The target is Doc (death on curing), a toxin from Emcibacter sp. The site in question is mostly helical, with a short stretch of strand alongside, and the binder is a nanobody.

Target sequence: MRWNVNLTKNGKKTLSAQLSYIHEQNPNGARRVAMAVALNLQQLAAFPKIGKKGRVAGTRELVIPGTPFIAIYRIKGRRVDVLRVLHSRQKWPR

Starting nanobody: QVQLQESGGGLVQAGGSLRLSCAASGSIGNIFGVGWYRQAPGKEREFVAGIIDDGGTKYADSVKGRFTISRDNAKNTVYLQMNSLKPEDTAVYYCAVYLGVGDLDSFRSRKRIFYWGQGTQVTVSS

Predicted structure:
């Protein structure tokens, strides 16, 4: 059984901002982070519950190995909505 | 670890068609934009067509109406259907992934490209 993984507007915005920041300072680092995010988000298509239950009810949190980032997501039917990609030190939900 | 693998190139007569495929490992092409670029001998690599995560597309003027870019997210594959081929379309065709989100104009800027494929040769004989 396979879920459709989708990034919400804010998910795309947060991911794009972080990758752009890294890219200006370390293009190879940005490539590594982008790859790690893509591969780990792909796992949610097969294993949507692999992330921990999140701090916000109805969400889950997936630590992206080898990076300081966490994907905040929720499961809606056969869709997985990635709500944010945040640095582990960033406050959430605030 | 991410691999972009182009296929579908070859030799074709003018007026013919080819379909190029760009297979990406993982969901990288579903998350980011994917573009096709080409480089003829002695010329600079130029933009051909791009598709972003929401399905928006952009084409170089020289190929508009003849080429169609599309994406199959289930196969993690982006396609370039090339019709009405001309000898000036002869080039090595590369797929690439870029960091743009919702920004079709960024395809013309190579600064945002962070992954290039190895390329596939397209030769159009007169």
């Amino acid at each position: 059984m396979r879920w459709n993984v989708n990034l919400t507007k804010n998910g795309k915005k947060t991911l794009s901002a972080q990758l752009s920041y890294i890219h200006e300072q370390n293009p190879n680092g940005a490539r590594r982070v982008a790859m790690a995010v893509a591969l780990n988000l792909q796992q949610l298509a097969a294993f949507p519950k692999i992330g921990k239950k999140g701090r916000v009810a109805g969400t889950r949190e997936l630590v992206i190995p080898g990076t300081p980032f966490i994907a905040i997501y929720r499961i809606k039917g056969r869709r997985v909505d990635v709500l944010r990609v945040l640095h582990s030190r960033q406050k959430w939900p605030r | 670890q991410v691999q972009l693998q182009e296929s579908g190139g070859g030799l074709v007569q003018a007026g013919g068609s080819l379909r190029l495929s760009c297979a990406a490992s993982g969901s990288i092409g579903n998350i980011f934009g994917v573009g096709w670029y080409r480089q003829a001998p002695g010329k600079e690599r130029e933009f051909v067509a791009g598709i972003i995560d929401d399905g928006g597309t952009k084409y170089a003027d020289s190929v508009k109406g003849r080429f169609t870019i599309s994406r199959d997210n289930a196969k993690n594959t982006v396609y370039l259907q090339m019709n009405s081929l001309k000898p000036e379309d002869t080039a090595v065709y590369y797929c690439a992934v870029y960091l743009g989100v919702g920004d079709l104009d960024s395809f013309r800027s190579r600064k945002r490209i962070f992954y290039w494929g190895q390329g596939t040769q397209v030769t159009v004989s007169s």

All structures and outcomes here are computed, and none has been checked by experiment. Residues are numbered sequentially along each chain, not by an antibody scheme. Each trial alters the best design so far, the incumbent, and is compared with it.

What do the binder changes Asp53Ser and Gly56Ser do in trial 1? Both lie in CDR2, where Asp53 forms a salt bridge with target Lys12 and Gly56 has no lasting contact.

Prediction: The pair is tolerated, and the starting design remains the incumbent. Ser53 hydrogen-bonds to target Lys12, which suggests that a charge is unnecessary here.

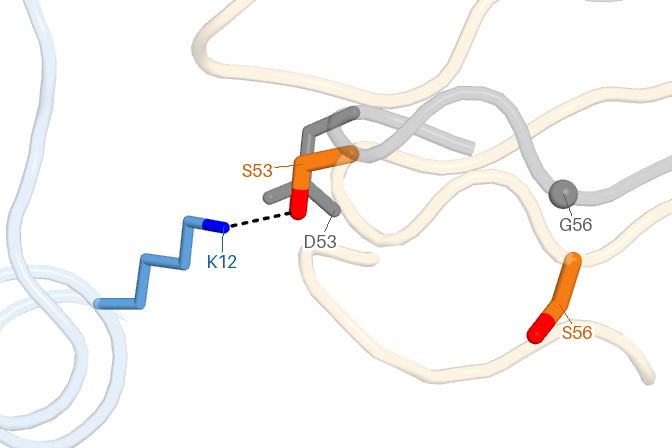
Asp53Ser and Gly56Ser near target Lys12, with old side chains in gray, new ones in orange and target residues in blue. Here and below, any dashes link polar atoms that lie close in one sampled model; the description keeps to bonds found in a majority of the models.

What if trial 2 pairs Asp53Ser with Asn30Ser? The same salt bridge is at stake, while Asn30 in CDR1 does not steadily touch the target.

Prediction: The modelled interface holds level, so neither change is kept. The pose shifts, but a hydrogen bond from Ser53 again seems an adequate substitute.

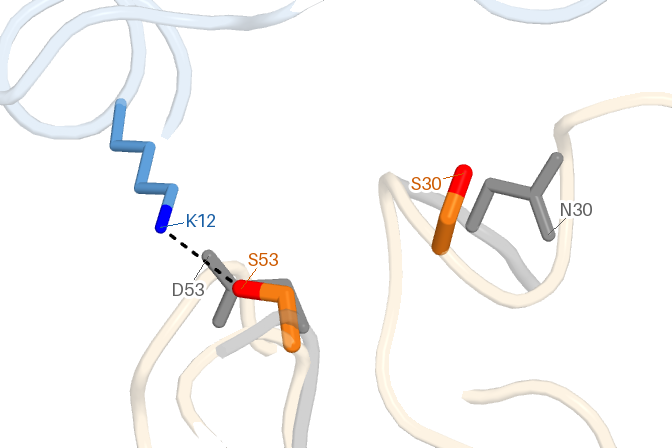
Asp53Ser and Asn30Ser, shown with target Lys12.

How do Ile31Arg and Phe114Tyr fare in trial 3? The binder's Ile31, in CDR1, sits against target Leu7, Ala38 and Leu41, and its Phe114, in CDR3, rests on target Arg31.

Prediction: The modelled interface deteriorates, and no reliable pose emerges. Putting a charge into a nonpolar patch is a plausible cause, though the new hydroxyl at binder position 114 may contribute.

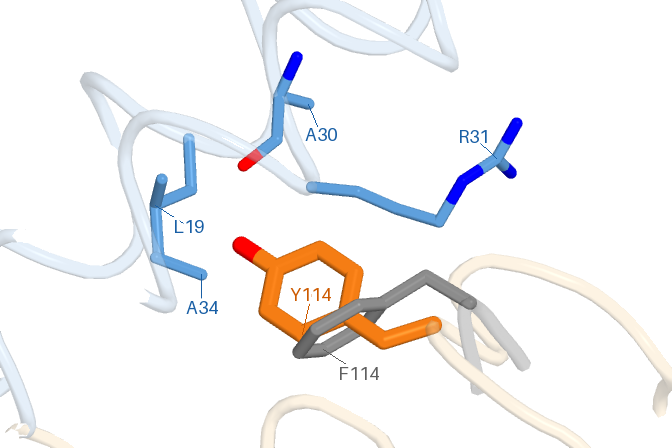
Phe114Tyr laid onto the earlier pose, with target Leu19, Ala30, Arg31 and Ala34.

Trial 4 brings Val101Leu and Lys111Leu into CDR3. Val101 touches target Lys12, and Lys111 makes a backbone hydrogen bond to target His23. What follows?

Prediction: These changes are damaging. The binder cannot be placed with confidence, so no contacts show which leucine is responsible.

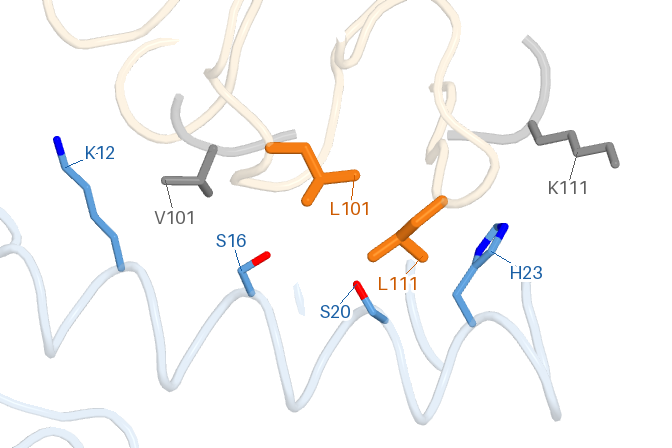
Val101Leu and Lys111Leu laid onto the earlier pose, with target Lys12, Ser16, Ser20 and His23.

What comes of Ser27Leu and Ile28Val in trial 5? In CDR1, Ser27 lies against target Gln42 and makes a backbone hydrogen bond to it, while Ile28 contacts target Ala38.

Prediction: The modelled interface is about as good as before, and the starting design stays. Leu27 meets target Gln42 without the hydrogen bond, and the shorter Val28 only grazes target Ala38. Neither original contact appears essential.

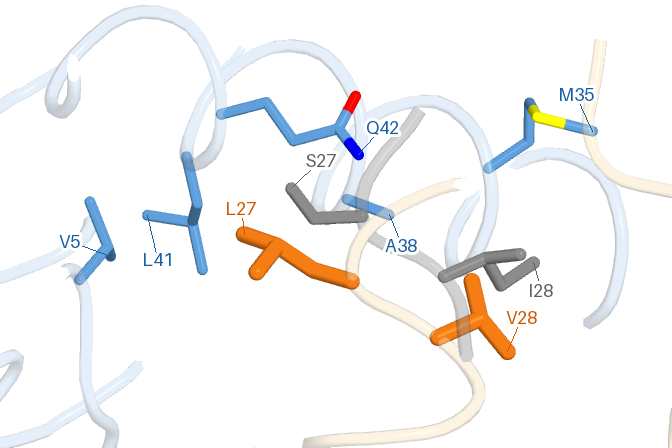
Ser27Leu and Ile28Val, with target Val5, Met35, Ala38, Leu41 and Gln42.

Trial 6 makes Ile31Phe and Leu99Tyr. Ile31 contacts target Leu7, Ala38 and Leu41, and Leu99 in CDR3 contacts target Leu19. How does the design respond?

Prediction: The modelled interface improves greatly, and this variant becomes the incumbent. In a shifted pose, Phe31 covers target Val5, Leu7 and Leu41. Tyr99 reaches target Leu19, His23, Ala30, Arg31 and Ala34, and hydrogen-bonds to the histidine. The rings probably fill the surface more fully, outweighing losses such as the salt bridge from binder Asp53, but this trial cannot divide the credit.

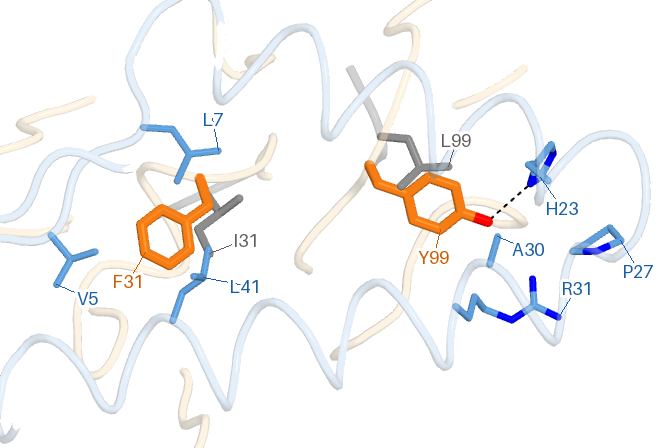
Leu99Tyr and Ile31Phe, with target Val5, Leu7, His23, Pro27, Ala30, Arg31 and Leu41.

What do Phe32Tyr and Phe114Leu do in trial 7? Phe32 in CDR1 now touches target Leu15 and Ala38, and Phe114 touches target Arg31, Ala34 and Met35.

Prediction: They are tolerated but not carried forward. Tyr32 lies against target Leu15, Leu19 and Ala34 and hydrogen-bonds to that alanine's backbone. Leu114 loses target Met35, and the binder's framework Val2 loses target Met35 and Leu39, so gains and losses may cancel.

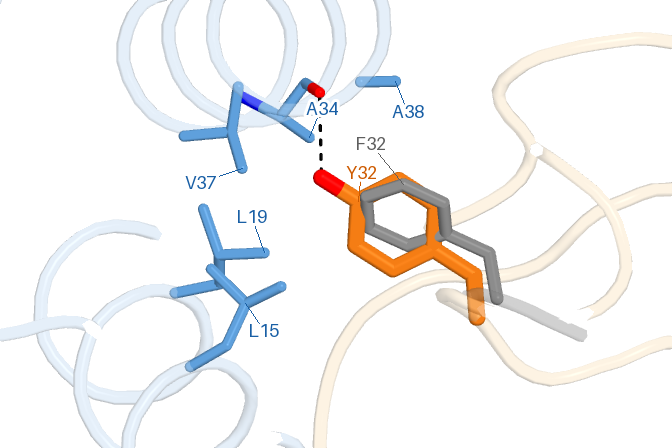
Phe32Tyr, with target Leu15, Leu19, Ala34, Val37 and Ala38.

Trial 8 tries Phe31Tyr and Phe114Asp. Phe31 covers target Val5, Leu7 and Leu41, while Phe114 covers target Arg31, Ala34 and Met35. What is the effect?

Prediction: The combination is severely damaging and yields no dependable pose. Both changes bring polar groups to largely nonpolar contacts, where shedding water is probably costly.

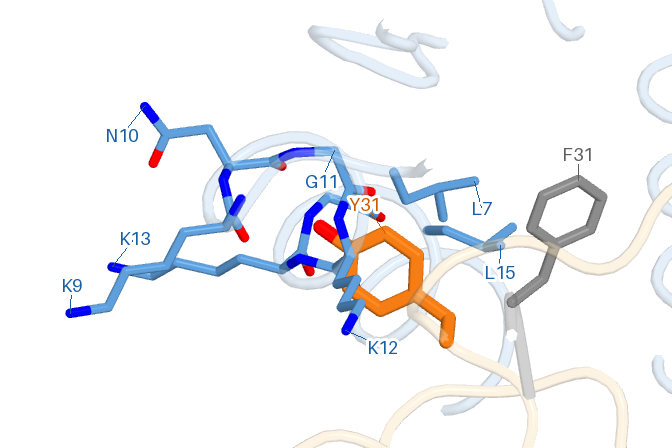
Phe31Tyr laid onto the earlier pose, with target Leu7 and Lys9 through Leu15.

What happens with Ser27Lys and Phe31Ile in trial 9? Ser27 now touches target Val5 and hydrogen-bonds to its backbone, and Phe31 contacts target Val5, Leu7 and Leu41.

Prediction: The modelled interface deteriorates, even though the salt bridge to target Lys12 returns. Lys27 rests on target Gln42, and Ile31 on target Leu7 and Ala38. Neither reaches target Val5, so poorer coverage of the strand may be the cause.

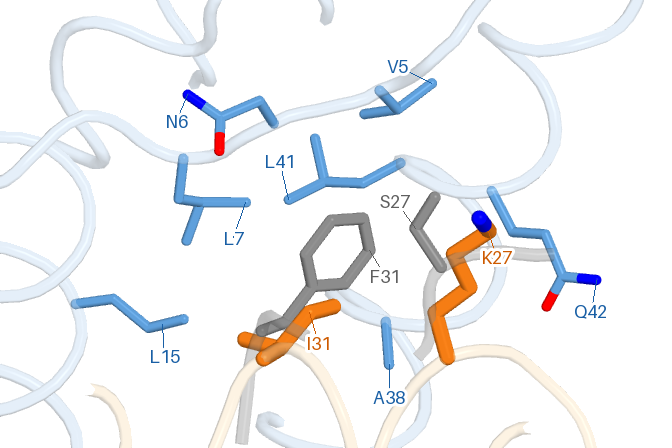
Phe31Ile and Ser27Lys, with target Val5, Asn6, Leu7, Leu15, Ala38, Leu41 and Gln42.

Trial 10 combines Phe32Tyr with Tyr115Leu. Phe32 touches target Leu15 and Ala38, and Tyr115 in CDR3 touches target Met35. How does this pairing fare?

Prediction: It is advantageous, and both changes enter the incumbent. Tyr32 repeats its trial 7 contacts, including the hydrogen bond to the backbone of target Ala34. Leu115 keeps target Met35, and Phe31 gains target Ala38. This time binder Val2 retains its contacts, which may help explain the difference.

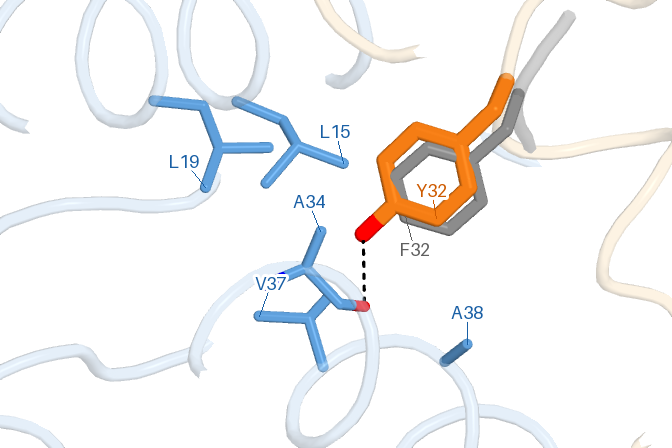
Phe32Tyr among target Leu15, Leu19, Ala34, Val37 and Ala38.

What of Ile28Asp and Arg112Leu in trial 11? Ile28 sits on target Ala38, while Arg112 in CDR3 leans on target His23 and hydrogen-bonds to target Ser20.

Prediction: The modelled interface deteriorates sharply, leaving the pose uncertain. A carboxylate beside nonpolar surface could be responsible, as could the loss of the arginine's contacts.

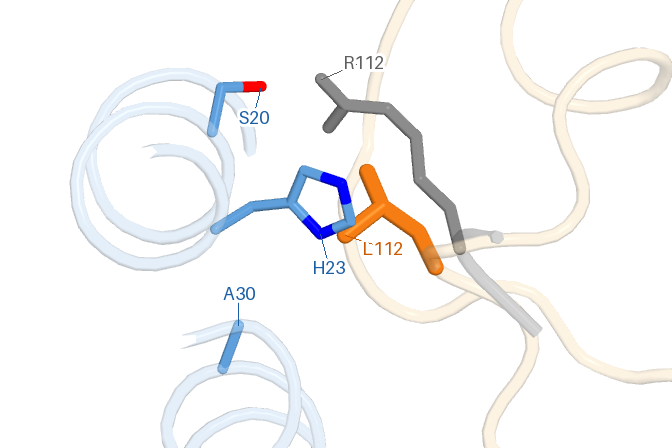
Arg112Leu laid onto the earlier pose, with target Ser20, His23 and Ala30.

Trial 12 introduces Gly26Leu and Leu115Arg. Gly26 in CDR1 just brushes target Gln42, and Leu115 rests on target Met35. What results?

Prediction: The pair is damaging. Leu26 settles against target Gln42, but Arg115 hardly reaches target Met35, and binder Val2 loses target Leu39. The methionine probably suits an uncharged, hydrophobic neighbor better.

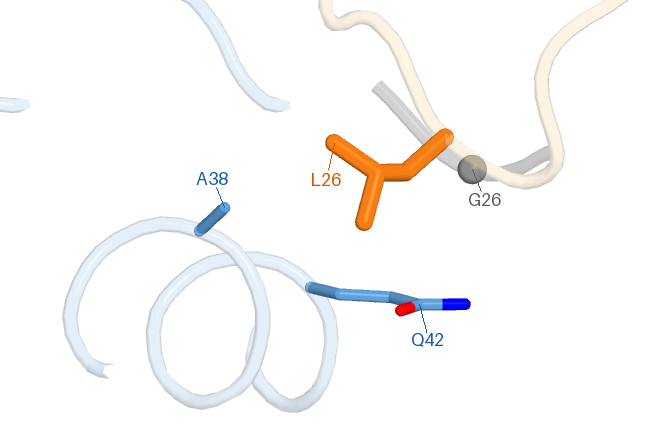
Gly26Leu, with target Ala38 and Gln42.

How do Gly100Asn and Ile113Phe, both in CDR3, fare in trial 13? Gly100 skims target Ser16 and Ser20, and Ile113 skims target Arg31.

Prediction: The modelled interface deteriorates. Asn100 makes only glancing contact with target Ser16, as does Phe113 with target Arg31, so the contacts do not explain the result.

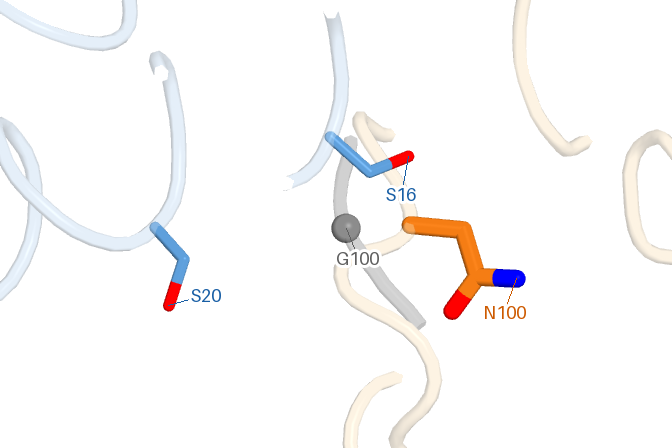
Gly100Asn, with target Ser16 and Ser20.

Trial 14 makes Tyr98Asp and Phe114Leu in CDR3. Tyr98 has no persistent target contact, and Phe114 touches target Arg31, Ala34 and Met35. What is the outcome?

Prediction: The modelled interface improves, giving a new incumbent. Asp98 also lacks a steady contact, and Leu114 keeps target Arg31 and Ala34. Binder Ile28 gains target Met35 and binder Phe31 gains target Gln42, while other contacts lapse, including the hydrogen bond to target Ser20. This mixed picture offers no clear reason.

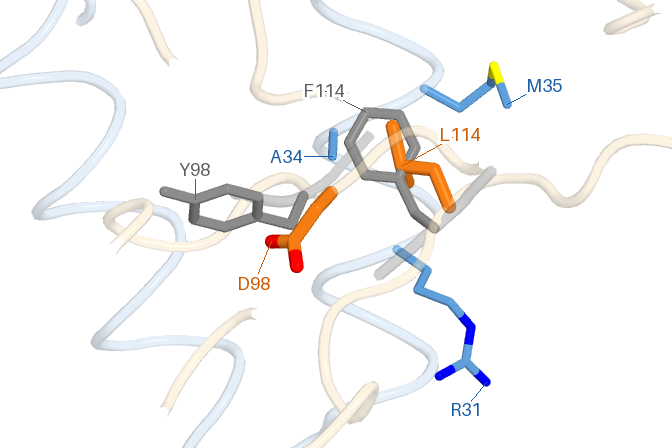
Phe114Leu and Tyr98Asp, with target Arg31, Ala34 and Met35.

What do Asp53Ser and Tyr99Leu do in trial 15? Asp53 touches target Lys12, while Tyr99 contacts target Leu19, Ala30, Arg31 and Ala34 and hydrogen-bonds to target His23.

Prediction: They are strongly damaging. Ser53 scarcely meets target Lys12. Leu99 makes a backbone hydrogen bond to target Ser16 but keeps only target Leu19 of the tyrosine's partners. Since Asp53Ser is tolerated in earlier trials, losing the tyrosine is the likelier cause.

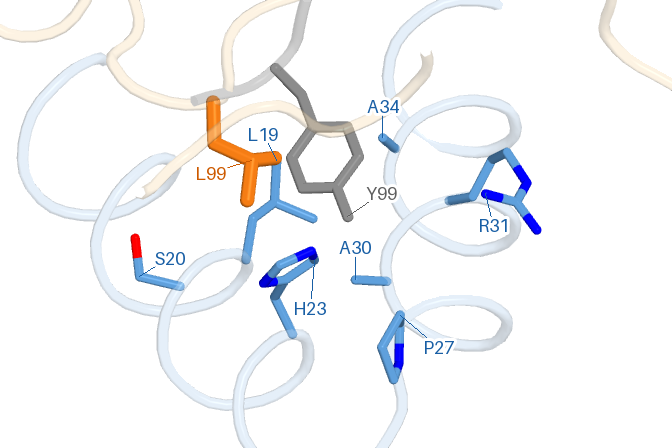
Tyr99Leu, with target Leu19, Ser20, His23, Pro27, Ala30, Arg31 and Ala34.

Trial 16 joins Gly26Pro to Asp53Ser. Gly26 lightly brushes target Gln42, and Asp53 lies against target Lys12. How does the design respond?

Prediction: The changes are advantageous, and both are kept. Pro26 has no steady contact, and Ser53 only grazes target Lys12. Binder Val2 regains target Met35 and Leu39, binder Ile28 trades the former for the latter, and binder Ser27 loses a backbone hydrogen bond to target Gln42. Proline may restrain CDR1 in a useful shape, though its effect is not isolated.

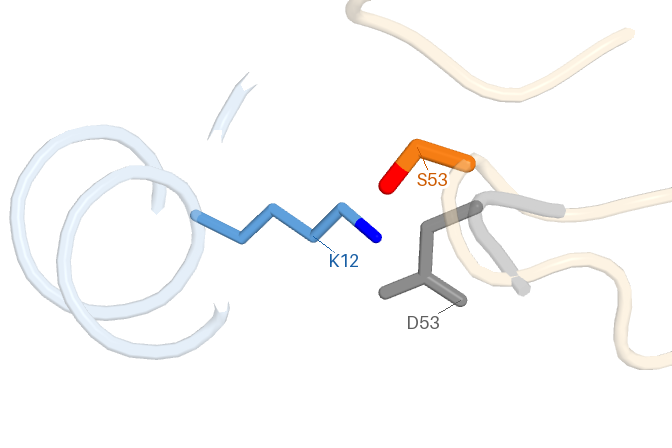
Asp53Ser, with target Lys12.

What comes of Val101Leu and Ile113Tyr in trial 17? Val101 now has only slight contact with target Ser16, as does Ile113 with target Arg31.

Prediction: The modelled interface deteriorates greatly, and the incumbent stands. Leu101 meets target Lys12 and Ser16, Tyr113 adds packing and a backbone hydrogen bond to target Arg31, and binder Ser53 hydrogen-bonds to target Lys12. Binder Arg112 loses target His23, so the added bulk may disturb CDR3, but the contacts hardly explain so large a decline.

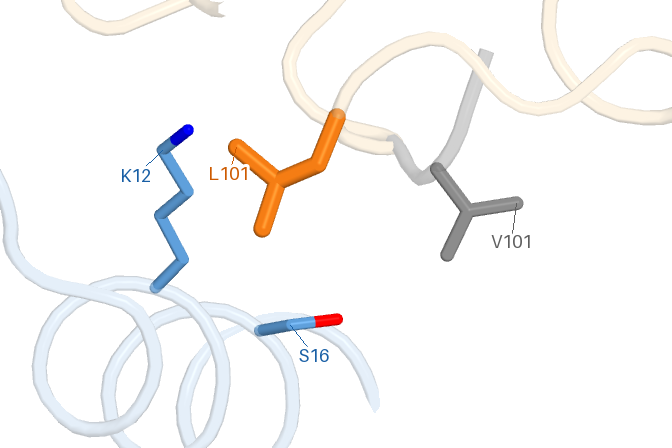
Val101Leu, with the old binder laid onto the new pose beside target Lys12 and Ser16.

The best design overall comes from trial 16. It carries Gly26Pro, Ile31Phe, Phe32Tyr, Asp53Ser, Tyr98Asp, Leu99Tyr, Phe114Leu and Tyr115Leu, and its interface is modelled with confidence and predicted to be far better than the starting one.

Final nanobody: QVQLQESGGGLVQAGGSLRLSCAASPSIGNFYGVGWYRQAPGKEREFVAGIISDGGTKYADSVKGRFTISRDNAKNTVYLQMNSLKPEDTAVYYCAVDYGVGDLDSFRSRKRILLWGQGTQVTVSS

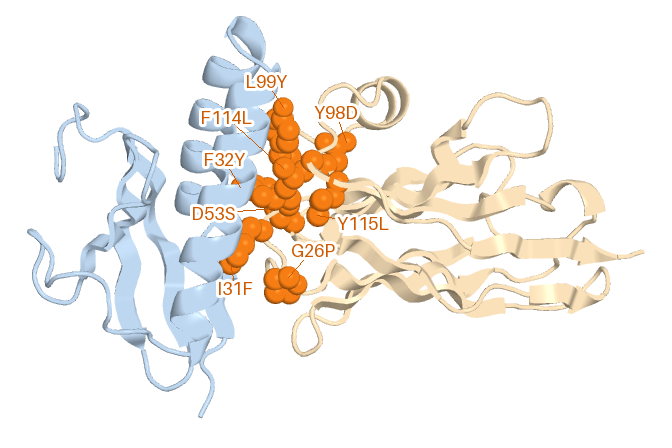
The final complex, with the target in pale blue, the binder in pale orange and side chains that differ from the start as orange spheres.

Against this target, the predictions favor aromatic side chains at the center of the interface. Binder Phe31 covers the nonpolar patch of target Val5, Leu7, Ala38 and Leu41, and binder Tyr99 spans target Leu19, Ala30, Arg31 and Ala34 while hydrogen-bonding to target His23. Binder Tyr32 similarly combines packing with a hydrogen bond to the backbone of target Ala34.

Around these, the predictions favor hydrophobic side chains at binder positions 2, 28, 114 and 115, along the target helix from Arg31 to Leu39, and they keep binder Arg112 against target His23. A salt bridge to target Lys12 appears dispensable. Because the changes come in pairs, what to avoid is an inference: charge at binder positions 28, 31, 114 or 115, a smaller aliphatic residue at 31 or 99, and extra bulk at 100, 101 or 113, even when it adds contacts.